# Substitutions at a nanobody's interface with acetone carboxylase

The target is acetone carboxylase from Rothia, possibly a single domain of it.

Target sequence: MGSLAGSSSPSLDICSRKGCHNEATYQILWNNPKVHTPERRKIWLACHEHVQWLENYLRERELWKQTLPFPQKS

Starting nanobody, numbered sequentially: EVQLVESGGRLVRTGGSLRLSCAASGFTSSIDDMGWFRQAPGKEREVVAAIILGGGTTWHADFVKGRFTISRDNAKNTVYLQMNSLKPEDTAVYYCAADDNGRAPDYIVYWGQGTQVTVSS

The two are predicted to dock like this:
Amino acid sequence: MGSLAGSSSPSLDICSRKGCHNEATYQILWNNPKVHTPERRKIWLACHEHVQWLENYLRERELWKQTLPFPQKS
Amino acid sequence: EVQLVESGGRLVRTGGSLRLSCAASGFTSSIDDMGWFRQAPGKEREVVAAIILGGGTTWHADFVKGRFTISRDNAKNTVYLQMNSLKPEDTAVYYCAADDNGRAPDYIVYWGQGTQVTVSS
Repeated sequence: MGSLAGSSSPSLDICSRKGCHNEATYQILWNNPKVHTPERRKIWLACHEHVQWLENYLRERELWKQTLPFPQKS
Repeated sequence: EVQLVESGGRLVRTGGSLRLSCAASGFTSSIDDMGWFRQAPGKEREVVAAIILGGGTTWHADFVKGRFTISRDNAKNTVYLQMNSLKPEDTAVYYCAADDNGRAPDYIVYWGQGTQVTVSS
């Protein structure tokens, strides 16, 4: 097994869709009011290909709060 | 499968103290948050306190601040609710809940069976 990527590559955060390994470029903030405090924000990272799919999943369940770029620019 | 078991509920007098425990078992490595909820007869279930296991950040509802404290066992997926200065209004079934850090669509929420707390005048 080639390990050069594992030994010299920068760390990459990947998309939260099951089975996806694309680099994330968005962060989706969400909250499940049945089990979370109002201040809690869970984060699902999303790639460009899947950001809308993940947003729709959360919106259909009334969990979505905000979508921001990732990494977030200052 | 994750199972949550609450314990420690009992009858106590006003002003008394009680400690509740919630033990998580099964495939617990993916549990992200745990919390305590309560439901009194005829009322909706409400969140009492919560903890994020990864960072240890806690939250307490305003109606229990200064009286109740959520904490966890550093080594285990076990959380506690220390309840001080108990009032009759705290009488309820107390539930433990947890959610996982699942990727879509595998996000799951777990609930315990509840433990009864009764505070007498």

Every structure and binding outcome here comes from computation rather than experiment.

## The CDR loops and the target's charged and aromatic residues

What does D33K do in the binder's CDR1? Computed binding goes down from the baseline, the best design so far, which is now the starting nanobody. D33 forms a salt bridge with target R40. The candidate has no reliable pose, but lysine would plausibly turn that attraction into repulsion.

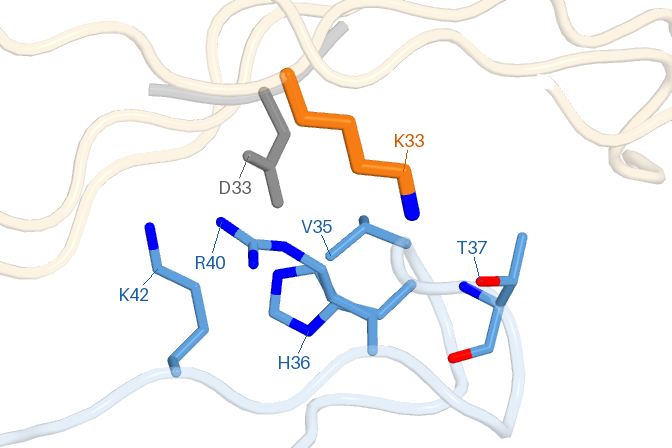
D33K near target R40 and K42, with the old side chain gray, the new one orange and target residues blue. Throughout, dashed lines are the polar contacts of just the one model drawn; the description keeps to bonds found in a majority of the models.

How does W59K in CDR2 fare with V109Y in CDR3? The calculation disfavors the pair. In the baseline, W59 rests on target T37 and hydrogen-bonds to target E39, while V109 touches target V35. The new contacts are uncertain, and neither substitution can be singled out.

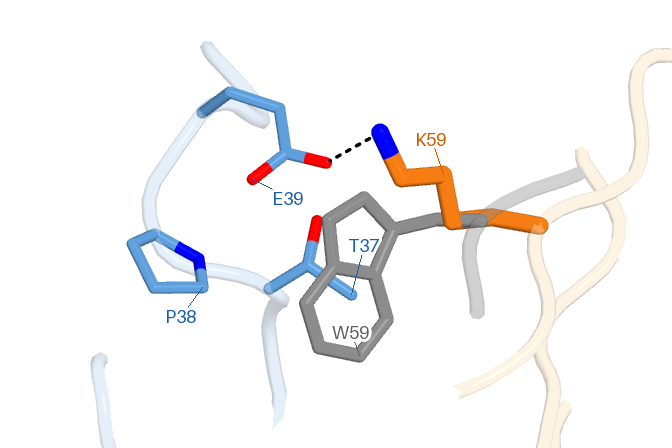
W59K beside target T37, P38 and E39.

What about G102K with Y107F, both in CDR3? This candidate is predicted to bind more weakly. The G102 backbone hydrogen-bonds to target W44, and Y107 lies against target W30. Lysine restricts the backbone and phenylalanine lacks a hydroxyl, but no dependable structure shows which matters.

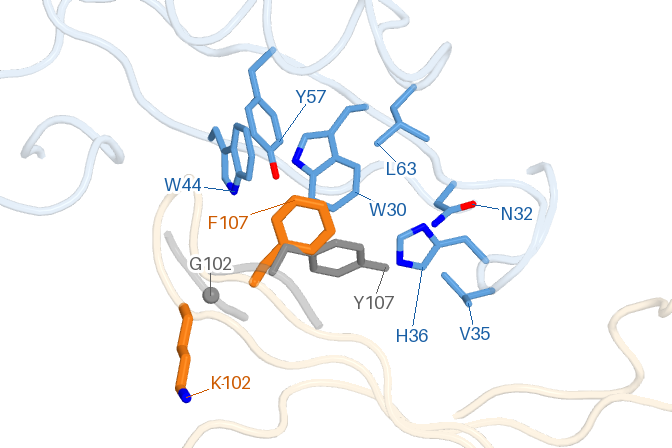
Y107F and G102K with target W30, N32 and W44.

And if the binder takes D33I? Computed binding goes down, and the pose is uncertain. Isoleucine cannot form aspartate's salt bridge with target R40. With both neutral and positive replacements disfavored, the negative charge itself seems useful.

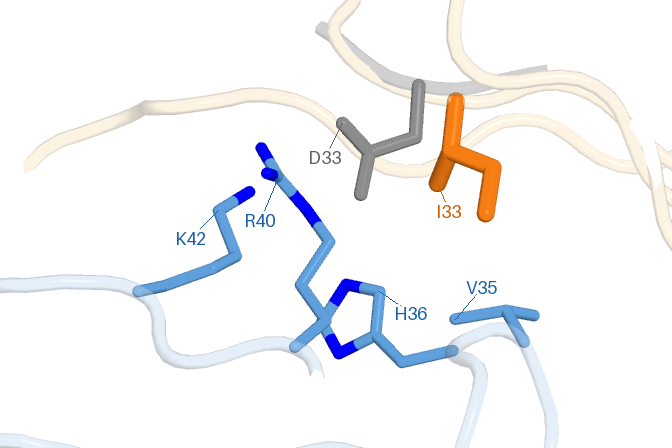
D33I near target H36, R40 and K42.

What follows from R103K in CDR3? Predicted binding is about the same. Arginine hydrogen-bonds to the backbone of target C15, R17 and C20 and touches target S16 and K18, whereas lysine keeps only the S16 contact. The contacts do not explain why this costs so little.

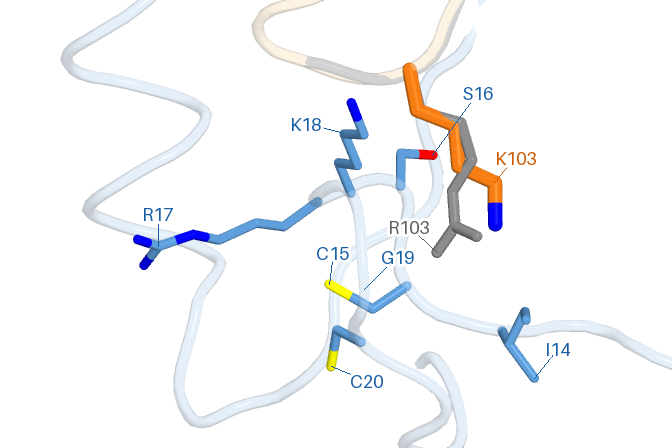
R103K beside the target loop from I14 to C20.

How does G102K behave alone? Computed binding holds roughly level. Lysine only grazes target W44, where glycine made a backbone hydrogen bond, and binder R103 loses its bond to target R17. This tolerance suggests that the earlier pair suffers from Y107F, alone or in combination.

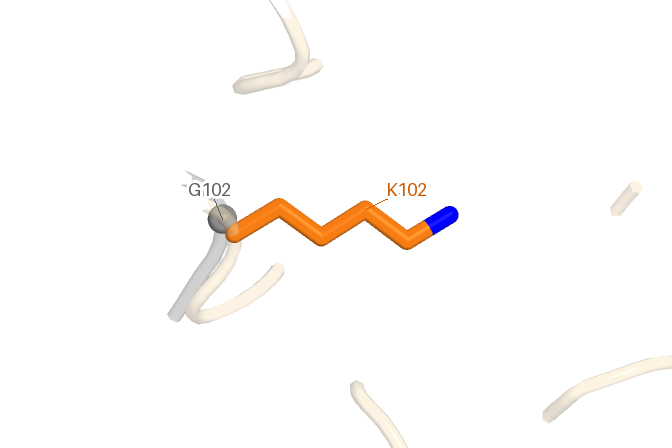
G102K, with no target residue near enough to draw.

What does D32T change in CDR1? The calculation has no real preference. Salt bridges with target R40 and K42 give way to a hydrogen bond with K42, which binder N101 now also touches. Charge appears less necessary at binder position 32 than at 33.

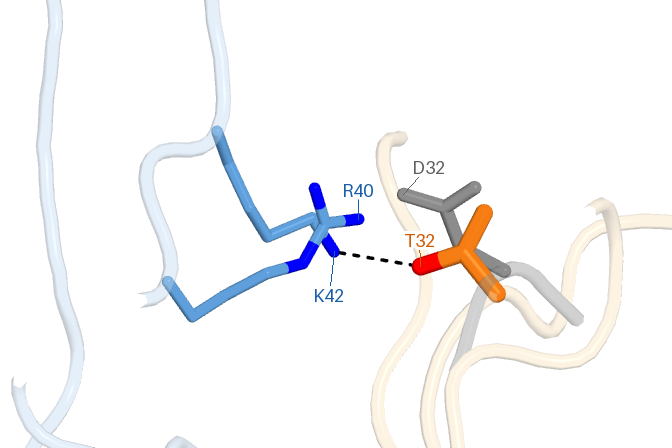
D32T facing target R40 and K42.

What happens when I52D in CDR2 joins D99K in CDR3? The candidate is predicted to bind more weakly and cannot be placed reliably. I52 normally leans on target R40, while D99 hydrogen-bonds to target H36 and pairs with target K42. Reversing the charge beside K42 is a plausible cause, though it is not isolated.

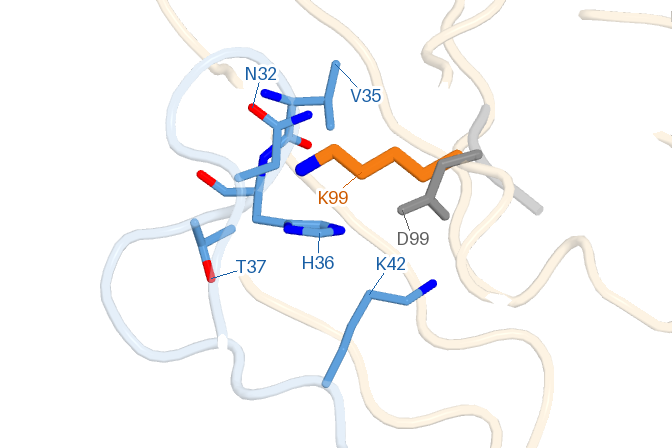
D99K laid onto the baseline's pose, near target H36 and K42.

Where does W59Y with R103N leave the binder? Computed binding is essentially unchanged. Tyrosine touches target T37 and E39 without tryptophan's hydrogen bond, and the short asparagine contacts only target K18. Neither original side chain seems essential in this baseline.

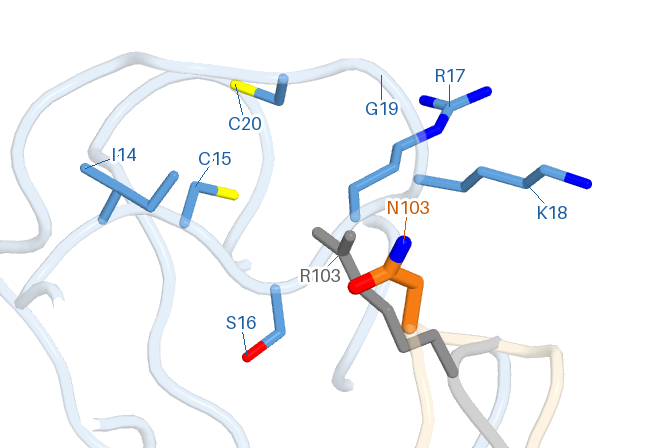
R103N near target S16, R17 and K18.

What about an aromatic ring there, with R103W? The prediction again stays about level. Tryptophan gives up arginine's bonds to the target backbone and lies across target I14, S16 and K18, while binder N101 gains a backbone hydrogen bond to target W44. These gains may offset the losses.

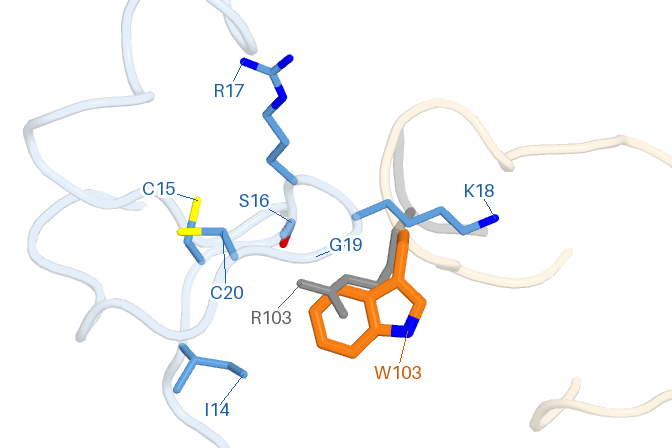
R103W with target I14, S16 and K18.

## CDR3 and the surface around target W53

How do P105T and Y107F fare together? They are disfavored by the calculation, with no trustworthy pose. In the baseline, P105 sits against target K18 and Y57, and Y107 against target W30. Suspicion falls on Y107F again, although losing proline could also loosen the loop.

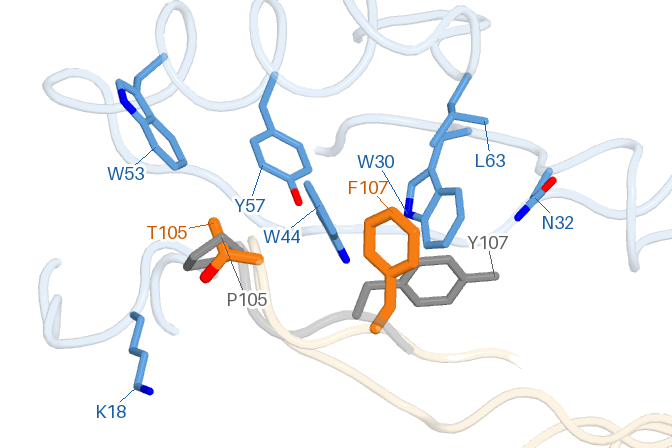
P105T and Y107F among target K18, W30, W53 and Y57.

What comes of A104P with I108V? Computed binding goes up greatly, and this candidate replaces the starting design as the baseline. Proline keeps alanine's contacts with target W44 and W53 and its backbone bond with target K18, and also reaches L54 and Y57 on the target's helix. Lacking an amide hydrogen, it now touches target S16 without the backbone bond.

Elsewhere, binder D99, P105 and W111 gain packing against target H36, W53 and K34 respectively, while G102 loses its bond to target W44. Position 108 has no steady contact before or after. Proline plausibly fills a hydrophobic patch and stiffens the loop, but this pair cannot separate the two substitutions.

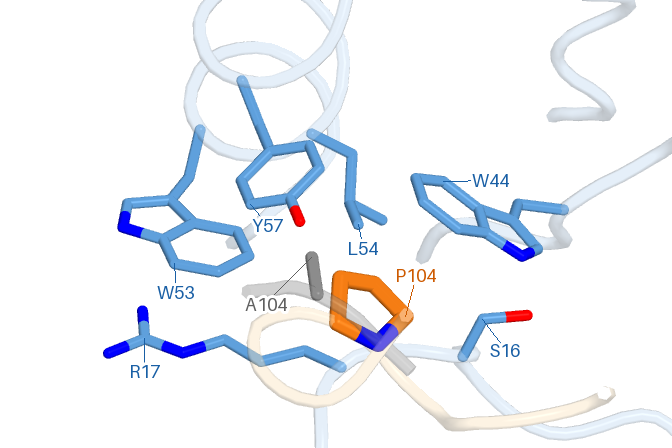
A104P beside target W44, W53, L54 and Y57.

What does R103I do on this baseline? It is predicted to bind more weakly. Arginine here bonds to the backbone of target C15, S16, R17 and C20, whereas isoleucine merely touches S16 and K18. Binder W59 also loses its bond to target E39, though A50 gains contact with target T37. Since earlier replacements are tolerated, arginine may matter more in the altered loop.

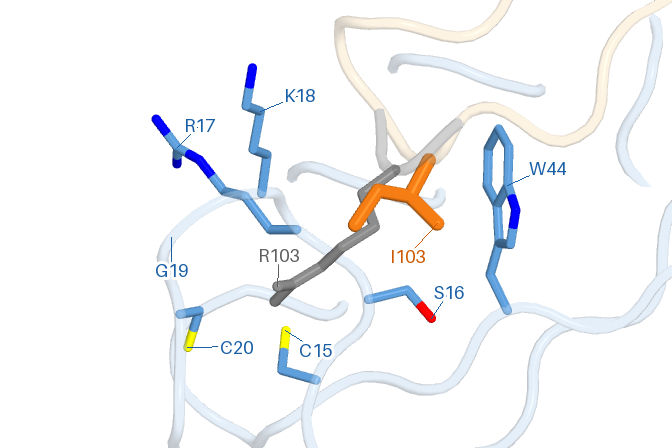
R103I along the target loop from C15 to C20.

And D99S together with N101P? Computed binding goes down sharply, leaving no credible pose. Serine cannot reproduce D99's salt bridge with target K42 and may miss target H36. N101 has no steady contact, but proline could distort CDR3, so either substitution may be responsible.

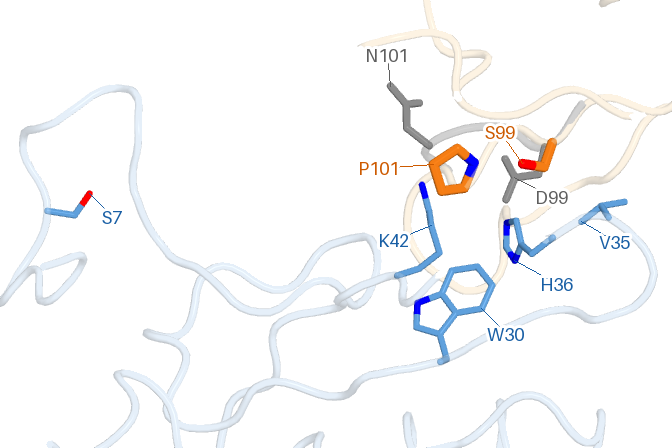
D99S and N101P near target V35, H36 and K42.

## CDR1, CDR2 and CDR3 along the target's loops

What is the effect of S29Q with R103H? The calculation strongly disfavors it. Position 29 in CDR1 makes no lasting contact either way. Histidine still touches target S16 and K18 but bonds only to the S16 backbone, and binder D33 loses a hydrogen bond to target H36. This fits a need for arginine's reach in this baseline, without proving it.

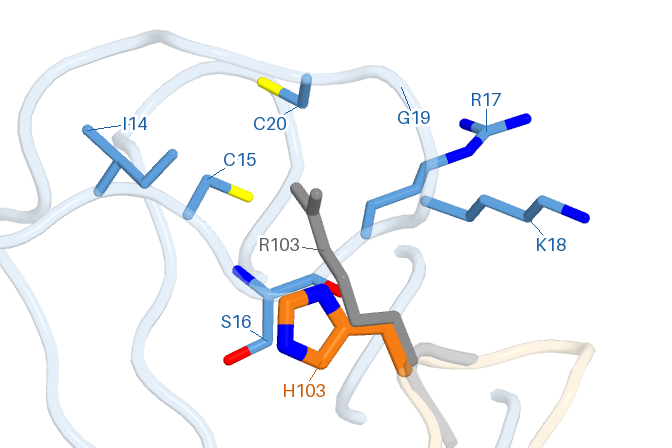
R103H near target C15, S16, R17 and C20.

How does the binder respond to D33G with G102L? It is predicted to bind far more weakly. Glycine gives up D33's contacts with target H36, R40 and K42, leucine scarcely reaches target W44, and P104 loses target Y57. New links from binder D32 to target R40 and from N101 to target K42 apparently cannot compensate. The missing aspartate is a likely contributor.

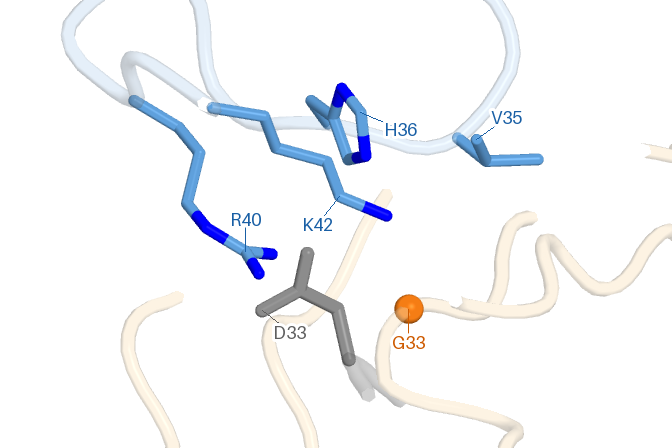
D33G with target H36, R40 and K42.

What if I52R accompanies the reversion P104A? Computed binding goes down steeply. R52 still touches target R40 but brings like charges together. Alanine regains its backbone bond with target S16 while losing target L54 and Y57. Repulsion and reduced packing could both contribute.

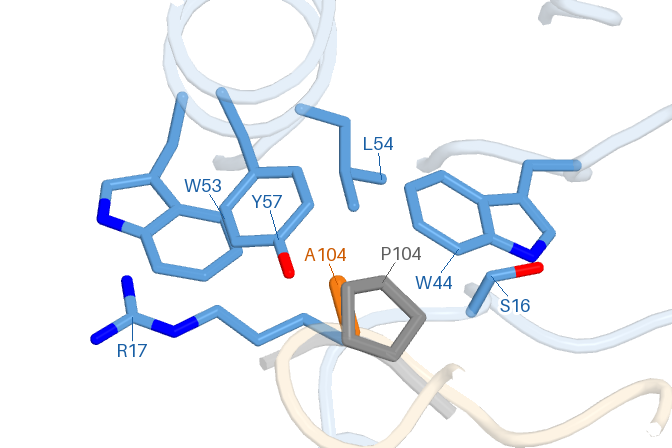
P104A beside target S16, W53, L54 and Y57.

How does D32S fare with W59K? The calculation favors the pair, and both enter the baseline. Serine replaces the salt bridge to target K42 with a hydrogen bond. Lysine lies against target T37 and E39, giving up tryptophan's contact with P38 and hydrogen bond to E39. Binder D33 and D99 each lose an interaction with target H36. A positive charge may suit the acidic E39, but no salt bridge appears, and the contacts do not clearly explain the gain.

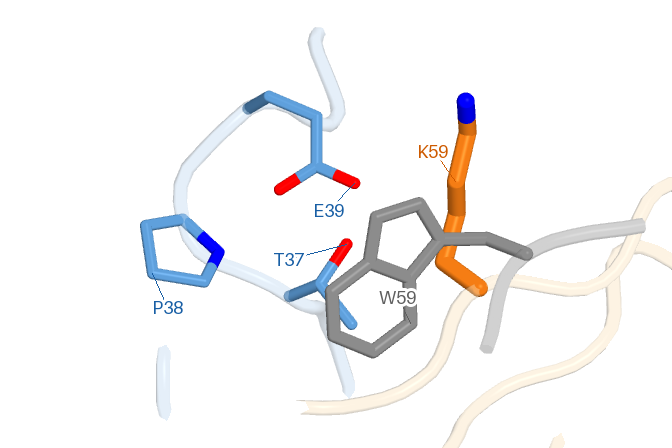
W59K near target T37, P38 and E39.

What does V109Y do by itself here? The candidate is predicted to bind more tightly and becomes the baseline. The larger tyrosine keeps valine's contact with target V35 and extends to target K34, while framework W111 trades packing on K34 for a hydrogen bond to its backbone. Broader coverage of this loop probably helps. W59K with V109Y is disfavored in the starting design, so their value seems to depend on the surrounding sequence.

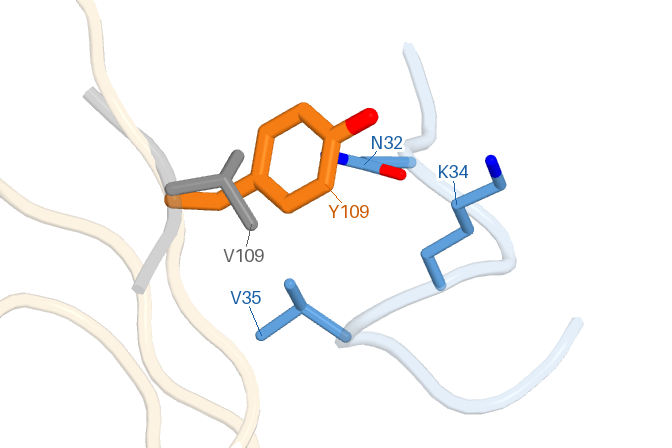
V109Y with target N32, K34 and V35.

## The whole interface

The best design carries D32S, W59K, A104P, I108V and V109Y. Its interface is modelled with confidence, and it is predicted to bind far more tightly than the start.

Final sequence: EVQLVESGGRLVRTGGSLRLSCAASGFTSSISDMGWFRQAPGKEREVVAAIILGGGTTKHADFVKGRFTISRDNAKNTVYLQMNSLKPEDTAVYYCAADDNGRPPDYVYYWGQGTQVTVSS

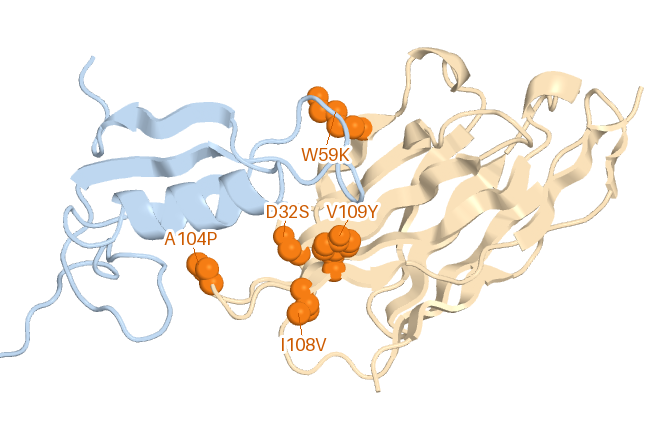
The final complex, with the target pale blue, the binder pale orange and the substituted side chains as orange spheres.

The predictions favor acidic side chains at binder positions 33 and 99, facing target R40 and K42, while a small polar residue suffices at 32. In CDR3 they favor proline at 104, tested alongside V108, against target W44, W53 and L54, with R103 bonding to the neighboring target backbone and Y109 covering target K34 and V35. K59 near target E39 is favored together with S32. Binder D106 pairs with target K18, though it is never varied.

They argue against positive charges at binder positions 33, 52 and 99, and against replacing R103 once P104 is present. Keeping P105 and Y107, which in the final model hydrogen-bonds to target N32, also looks prudent, although the evidence at 52, 99, 105 and 107 comes only from paired substitutions.